User: A phenylalanine in a loop marks the site on this target, a helix-turn-helix protein from Nitratireductor basaltis. The binder is an antibody Fv.

Target: MKLKQYLETTGTSQATLADALRISQAAISRYVRGERFPDRNMILKIQRATKGKVKPRDWFEEEGEAA

Starting binder: VH: QVQLVQSGAEVKKPGSSVKVSCKASGGISRNLLISWVRQAPGQGLEWMGWIILRFGQTNYAQKFQGRVIITADESSNTAYMELNSLKSEDTAVYYCAKVYHALSDGPYGYVLLILDIWGQGTMVTVSS VL: DIVLTQTPLSLPVSLGDQASISCRSSQSLLYSDGMNSLHWYLQKPGQSPKLLIYKASNRASGVPDRFSGSGSGTDFTLKISRVEAEDLGVYFCSQGTFLTPITFGAGTKLELK

The two are predicted to dock like this:
């Protein structure tokens, strides 16, 4: 599921997730708003911290057919 | 349809740097992802790295880490690949390619990368 | 990095022949949803590579149905049912994900006898 949906569905605060990842709450806010894209290591850390609920694919939008 | 147009051929001396541009046009998606691939004469394809233009986020092949710098200008939909400390073995055609991503529905949620549109290539010749 | 081994490296044919090209991966490319991360490109003489097949068996837009991809896991095959002159060139298999390096096979040159 998307990061925003995860926080809403589980009642997890941005501050709580930021502490678990050892990053600022401002960074979490930017990820939630789509203003920042997590790097490879951060994607994996978020996947672990969310117990597999927020997956690498959840940072991408569906595309149509390949050209 | 997306089109990729690259800068022209270059001749360089050993120890110098080269910067190749790749301009995207057409139906460009919000999160355009551009990959760079090179091909030495008579040889196969070698992945160098990619960039997400909107965020400037890069990923480099280990072989090129420390020598390649991939940048972007989002306002012009242009990616750049700079290769430093050139050697004769860096003589190659350098391609940019648009990445099409395919999303896996499995429990791990993988993202597959496919190079669906390629630029015309830029010949870089390194000679003394 | 995942190594892709193509065979043969050179494939001489006559026009109208069936052609078959193999790609073997050092690791399984089969993901848990049944998706295979193996793609095929064709580079015609003097041209850029072009996408031919993606996800093992899906033809890219405009690719004729005489091209077919098959296989799963570590063993993949590209078939051309009736070779035409426009099919000549070098065929590359490739794999990659957002989390792993993109790699290519060494290529198979399809050429006239």
């Amino acid at each position: 599921m998307k990061l925003k949906q995860y926080l809403e569905t589980t009642g997890t605060s941005q501050a709580t997730l930021a502490d678990a990842l050892r990053i600022s709450q401002a960074a979490i806010s930017r990820y939630v708003r789509g203003e920042r894209f997590p790097d490879r290591n951060m994607i994996l850390k978020i996947q672990r911290a969310t117990k597999g609920k927020v997956k690498p694919r959840d940072w991408f939008e569906e595309e149509g057919e390949a050209a | 349809q997306v089109q990729l147009v690259q800068s022209g051929a270059e001749v360089k001396k050993p120890g110098s740097s080269v910067k190749v541009s790749c301009k995207a046009s057409g139906g460009i998606s919000r999160n355009l992802l551009i990959s760079w691939v090179r091909q030495a004469p008579g040889q196969g394809l070698e992945w160098m790295g990619w960039i997400i233009l909107r965020f400037g986020q890069t990923n480099y092949a280990q072989k090129f880490q420390g020598r390649v710098i991939i940048t972007a200008d989002e306002s012009s939909n242009t990616a750049y690949m700079e290769l430093n400390s050139l050697k004769s073995e860096d003589t190659a055609v350098y391609y940019c390619a648009k990445v099409y991503h395919a999303l896996s529905d499995g429990p791990y949620g993988y993202v597959l990368l496919i190079l669906d549109i390629w630029g015309q290539g830029t010949m870089v010749t390194v000679s003394s | 990095d995942i190594v892709l081994t193509q065979t043969p490296l050179s494939l001489p044919v006559s026009l109208g022949d069936q052609a078959s090209i193999s790609c073997r991966s050092s690791q399984s490319l089969l993901y848990s949803d049944g998706m295979n991360s193996l793609h095929w490109y064709l580079q015609k003489p003097g041209q850029s590579p072009k996408l031919l097949i993606y996800k093992a068996s899906n033809r890219a837009s405009g690719v004729p149905d005489r091209f077919s991809g098959s296989g799963s896991g570590t063993d993949f095959t590209l078939k051309i049912s009736r070779v035409e002159a426009e099919d000549l060139g070098v065929y590359f298999c490739s794999q990659g994900t957002f989390l792993t390096p993109i790699t290519f096979g060494a290529g198979t040159k399809l050429e006239l006898k």

Advisor: Every structure and binding effect here is computed, not measured. Binder residues carry HC or LC for heavy or light chain, numbered sequentially along each; unprefixed residues are the target's. Each variant is built on and compared with the template, the best design so far.

User: HC F55 in CDR-H2 lies against E35, R36 and F37, and HC G109 in CDR-H3 shares a backbone hydrogen bond with R57. Tighter or looser binding after HC F55Q and HC G109D?

Advisor: Much looser, by prediction. The glutamine bonds to F37's backbone but leaves E35. The aspartate forms a salt bridge with K55 but loses the R57 bond. The new polar contacts apparently cannot replace what is lost, though neither edit is isolated.

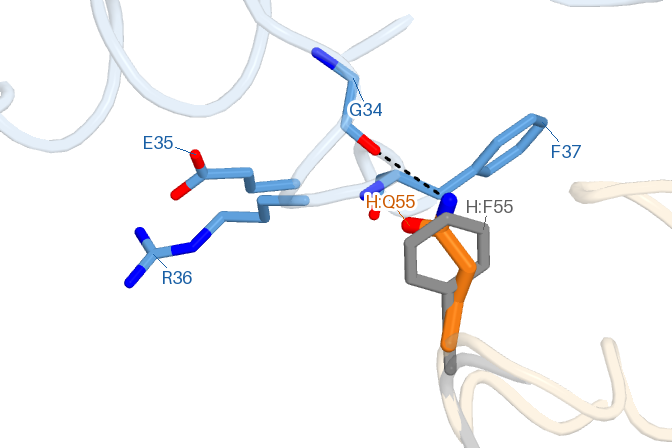
HC F55Q beside E35, R36 and F37, with the old side chain gray, the new orange and target residues blue. Throughout, dashed lines are the polar contacts of just the one model drawn; the discussion ignores those that don't recur across predictions.

User: HC L103 in CDR-H3 touches R57, F60 and E62. Rate HC L103R as a modification.

Advisor: Harmful to predicted binding. Arginine keeps those contacts and pairs with E62, but its positive charge sits near R57, and repulsion probably outweighs the gain.

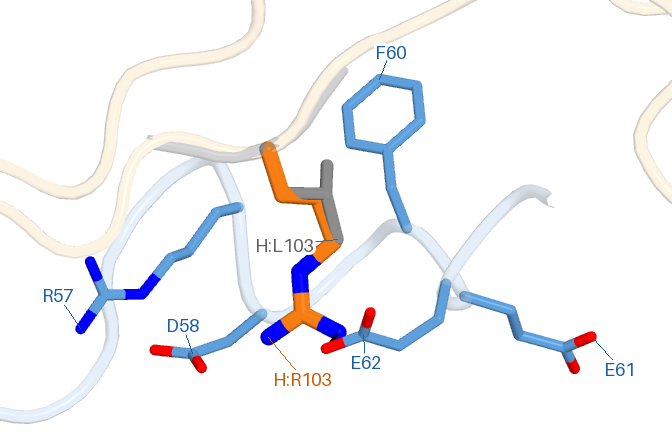
HC L103R with R57, F60 and E62.

User: Near that leucine and glycine, HC Y108 bonds through its backbone to Q47. Say what HC L103I, HC Y108W and HC G109A do to the interaction.

Advisor: They loosen it greatly in the model. Tryptophan rests on Q47 without the bond, alanine preserves the R57 bond, and isoleucine loses F60 and E62. That lost packing may contribute.

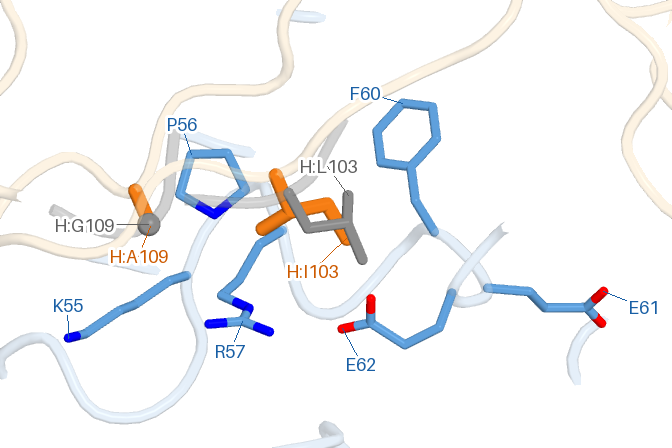
HC L103I and HC G109A with K55, R57, F60 and E62.

User: HC P107 in CDR-H3 only grazes Q47 and K55. Would the binder bind better or worse after HC P107E?

Advisor: Neither; predicted binding is similar, and the template stays. Glutamate remains just as peripheral, forming no salt bridge with K55.

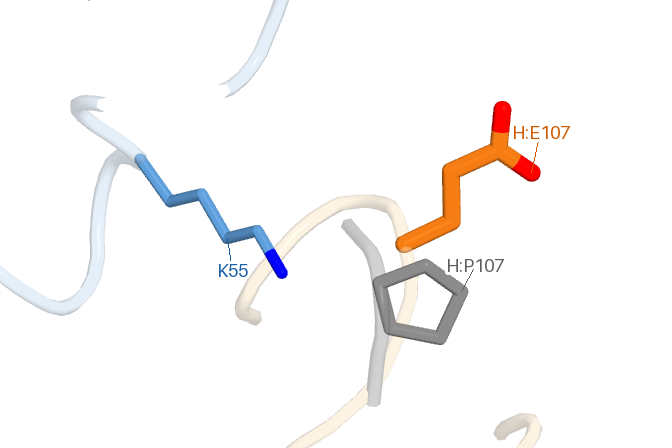
HC P107E near K55.

User: In CDR-H3, HC H101 touches F60 and hydrogen-bonds with E61 and E63, while HC D105 pairs with R57. Determine whether binding rises after HC H101Y, HC L103Y and HC D105E.

Advisor: No, it is predicted to fall. HC Y103 picks up a bond to E61's backbone, but HC Y101 retains only F60, and the longer HC E105 loses the salt bridge. Keeping a charge seems insufficient when its reach changes.

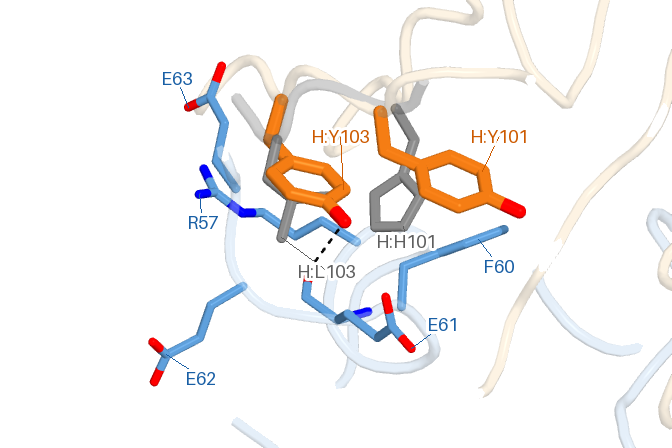
HC L103Y and HC H101Y with R57, F60, E61 and E63.

User: HC Y100 in CDR-H3 lies along the target's tail, E63 to A66, and bonds to G64's backbone. Tighter or looser after HC Y100V?

Advisor: Looser, as modelled. Valine reaches only E65 and A66, and HC I117 loses A67, although HC H101 gains G64. The smaller side chain probably supports less of the tail.

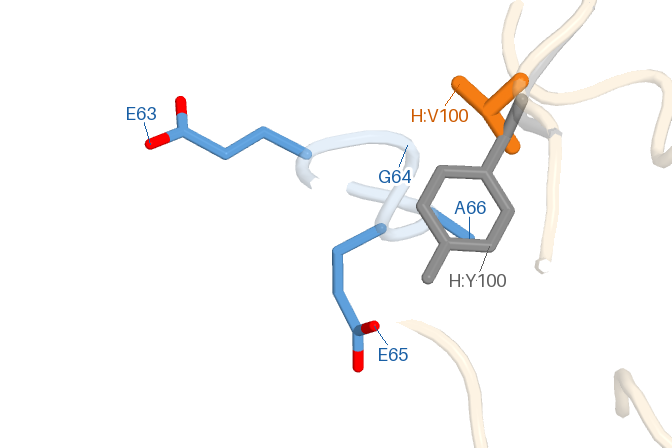
HC Y100V with E63 through A66.

User: HC N31 in CDR-H1 and HC L53 in CDR-H2 make no lasting target contact. Rate HC N31L with HC L53I.

Advisor: Beneficial, the prediction says, and both enter the template. HC L31 settles against F37 and F60, while HC I53 stays off the target. HC R54 loses its G34 bond and HC F55 leaves E35. Nonpolar packing on the two rings plausibly explains the gain, but the edits are not separated.

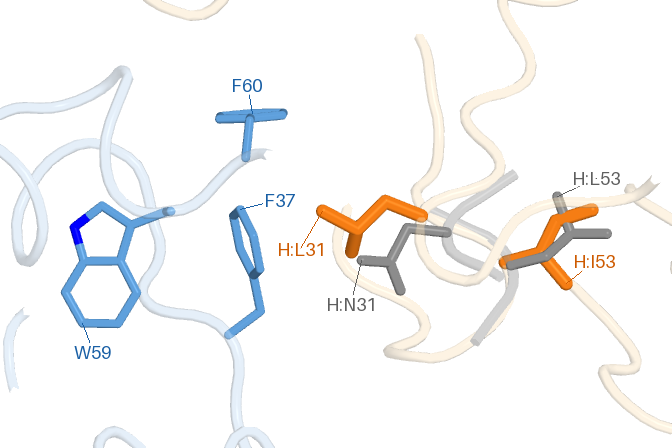
HC N31L and HC L53I with F37, W59 and F60.

User: HC S104 in CDR-H3 bonds through its backbone to R57. Say what HC S104D does.

Advisor: Nothing notable; the predicted interaction holds, and the template keeps serine. The bond persists, presumably because it does not involve this side chain.

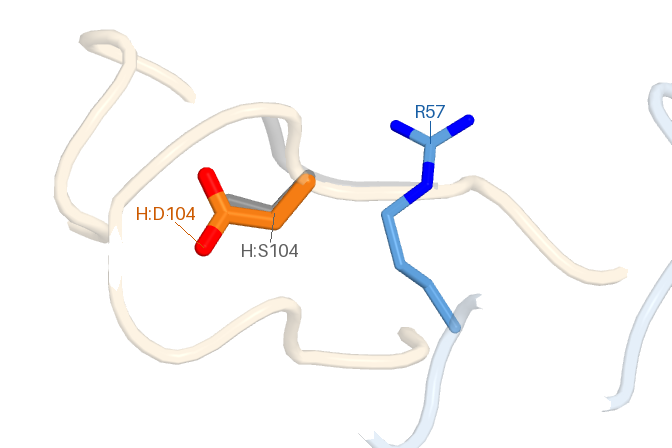
HC S104D beside R57.

User: HC Q57 in CDR-H2 touches D39 and bonds to the backbones of F37 and P38. Better or worse after HC Q57V?

Advisor: Better, by prediction, so it is carried forward. Valine gives up those bonds and sits against F37 and D39. HC F55 regains E35, and LC L99 shifts its packing from R40 to L44. Compact nonpolar cover may be worth more here than hydrogen bonds that water can also supply.

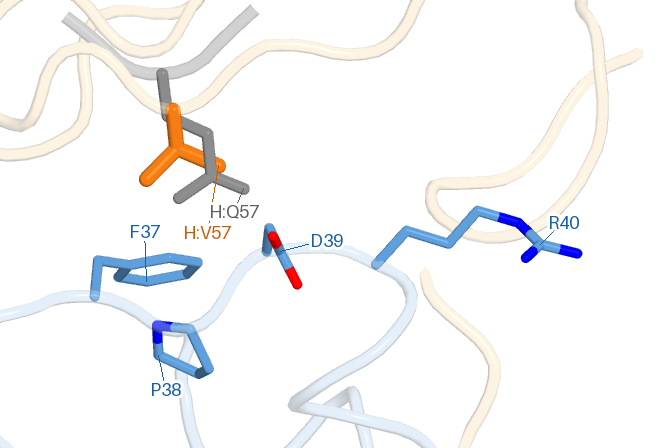
HC Q57V with F37, P38 and D39.

User: HC Y100 and HC H101 hold the tail, and HC D105 pairs with R57. Determine whether binding rises after HC Y100R, HC H101N and HC D105Y.

Advisor: No, computed binding falls steeply. Arginine merely brushes E63, asparagine keeps only F60, and tyrosine touches R57 with no salt bridge. Contacts with A66 and A67 disappear too. Although the tail is acidic, positive charge seems a poor substitute for fit.

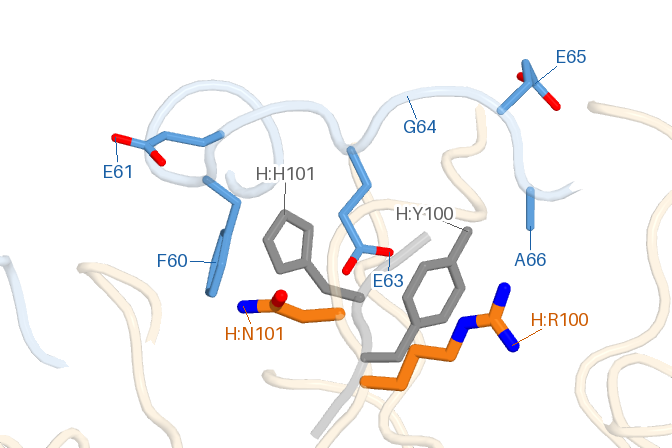
HC Y100R and HC H101N with F60, E61 and E63 through A66.

User: HC F55 covers E35 to F37, HC V57 touches F37 and D39, and LC F98 in CDR-L3 meets F37, I43 and F60. Tighter or looser after HC F55Q, HC V57W and LC F98I?

Advisor: Far looser in the model. Tryptophan adds R40 and I43, but glutamine keeps only F37 and isoleucine only F60. HC L31 also loses F37, suggesting that the cluster around that ring is disrupted.

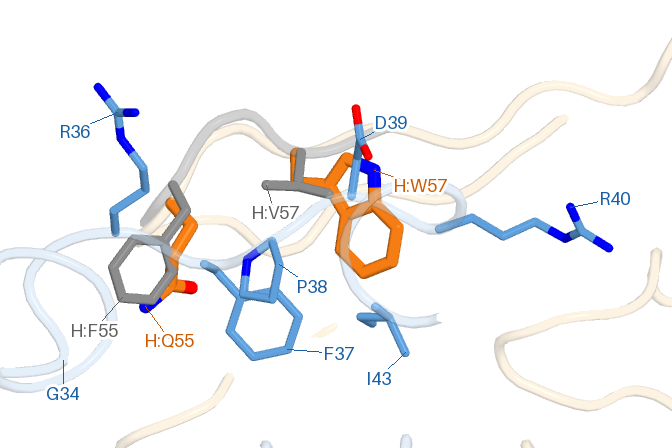
HC V57W and HC F55Q with R36, F37, D39, R40 and I43.

User: HC D116 in CDR-H3 bonds to A67's backbone, and framework residue LC Y54 touches A66. Rate HC D116E and LC Y54F, together with LC F98G in that cluster.

Advisor: Very harmful to expected binding. None of the new residues maintains target contact, and HC Y100 loses G64 and E65. Glycine probably leaves a gap in the cluster while the tail also loses support.

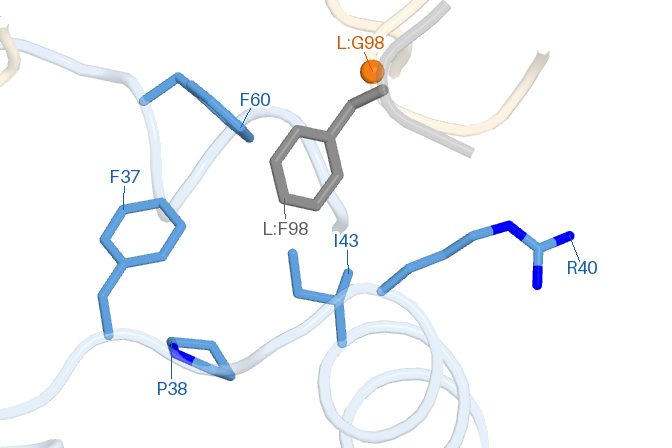
LC F98G with F37, I43 and F60.

User: Say what HC Y108W does alone, where the backbone bonds to Q47.

Advisor: Little; modelled binding holds, and the template is unchanged. Packing on Q47 replaces the bond, and HC S104 loses its bond to R57. This hints that the earlier loss owes more to HC L103I or HC G109A, though the template differs.

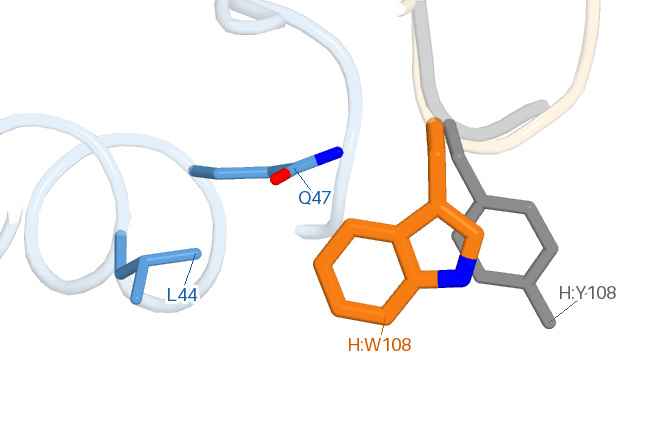
HC Y108W with L44 and Q47.

User: LC F98 meets F37, I43 and F60. Its neighbor LC L99 touches L44 and P56 and bonds through its backbone to R40. Better or worse after LC F98Y and LC L99I, plus HC S104D beside R57?

Advisor: Better, as predicted by the model, and all three join the template. Tyrosine keeps the ring's contacts, adds R40 and bonds to P38's backbone. Isoleucine trades P56 for packing on R40, the backbone bonds to R40 and R57 persist, and HC P107 gains one to K55. Since HC S104D alone changes little on an earlier template, the LC edits are the likelier cause, perhaps through the added hydroxyl.

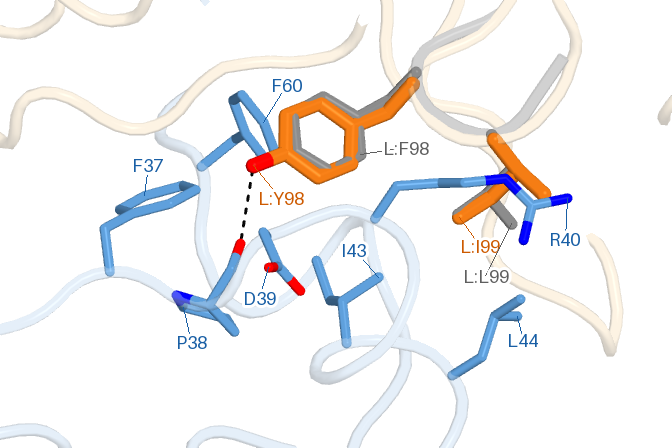
LC F98Y and LC L99I with F37, P38, R40, I43, L44 and F60.

User: HC Y100 still lines the tail, and HC G109 still bonds to R57. Determine whether binding rises after HC Y100A and HC G109S.

Advisor: No, predicted binding falls. Alanine leaves the target, serine loses the R57 bond, and the binder shifts position. HC H101 loses its bonds to E61 and E63. A new salt bridge from HC D104 to R57 apparently cannot compensate.

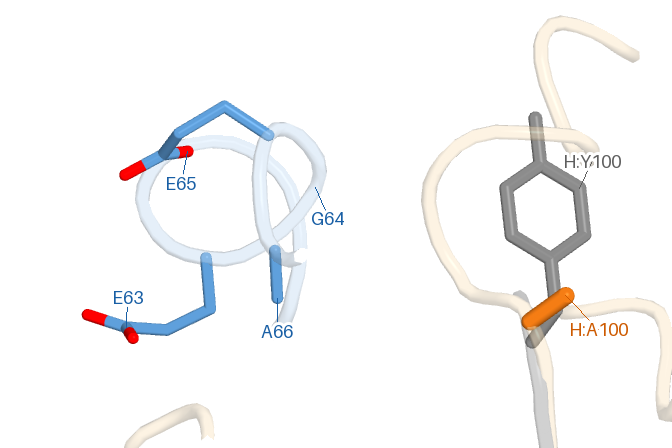
HC Y100A with E63 through A66.

User: HC R30 in CDR-H1 skims E61, and HC V111 in CDR-H3 rests on P56, R57 and F60. Tighter or looser after HC R30N and HC V111L, plus HC Y100K at the tail?

Advisor: Much looser, by prediction. Asparagine has no stable contact, leucine retains only F60, and lysine hardly reaches E63. HC L103 loses F60, while HC D116 and HC I117 release A67. Both the tail and the patch around F60 probably fit less well.

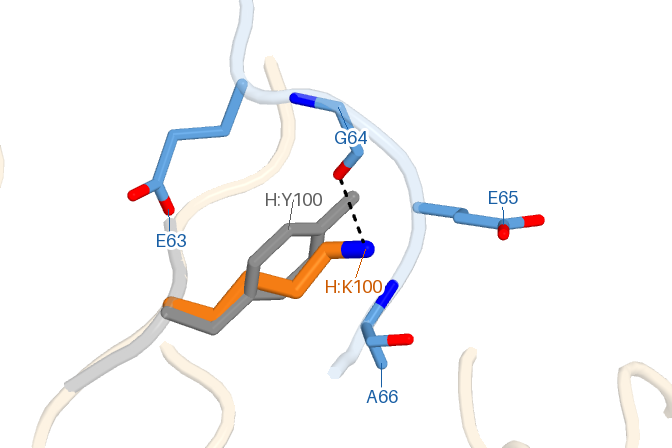
HC Y100K with E63 through A66.

User: Which design comes out best overall?

Advisor: The one carrying HC N31L, HC L53I, HC Q57V, HC S104D, LC F98Y and LC L99I. It is predicted to bind far better than the start, with a confidently modelled interface.

Its sequence: VH: QVQLVQSGAEVKKPGSSVKVSCKASGGISRLLLISWVRQAPGQGLEWMGWIIIRFGVTNYAQKFQGRVIITADESSNTAYMELNSLKSEDTAVYYCAKVYHALDDGPYGYVLLILDIWGQGTMVTVSS VL: DIVLTQTPLSLPVSLGDQASISCRSSQSLLYSDGMNSLHWYLQKPGQSPKLLIYKASNRASGVPDRFSGSGSGTDFTLKISRVEAEDLGVYFCSQGTYITPITFGAGTKLELK

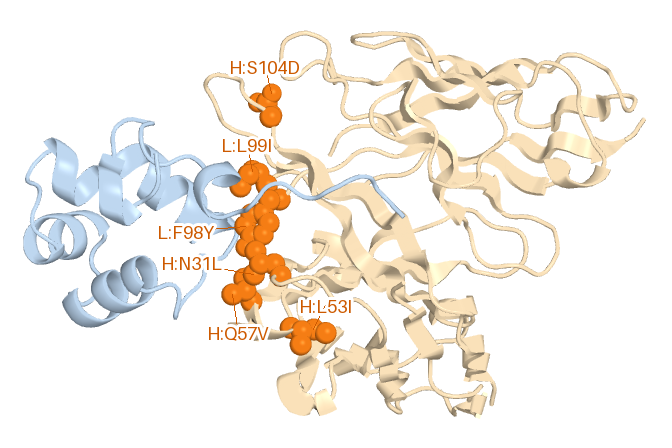
The final complex, with the target pale blue, the binder pale orange and side chains that differ from the start as orange spheres.

User: What does this target want from a binder?

Advisor: The predictions favor nonpolar cover over F37 and F60: leucine at HC 31, phenylalanine at HC 55, valine at HC 57, and an aromatic ring at LC 98, where tyrosine can also bond to P38. Around R57, they favor leucine at HC 103, aspartate at HC 105, glycine at HC 109 and valine at HC 111. Along the tail, they favor HC Y100 and HC H101, supported by HC D116 and LC Y54. Many of these preferences rest on combined edits, so individual shares are uncertain.

HC 104, HC 107 and HC 108 tolerate the single edits tried. The predictions argue against positive charge at HC 103, against removing rings around F37, and against replacing HC Y100 with a small or basic side chain.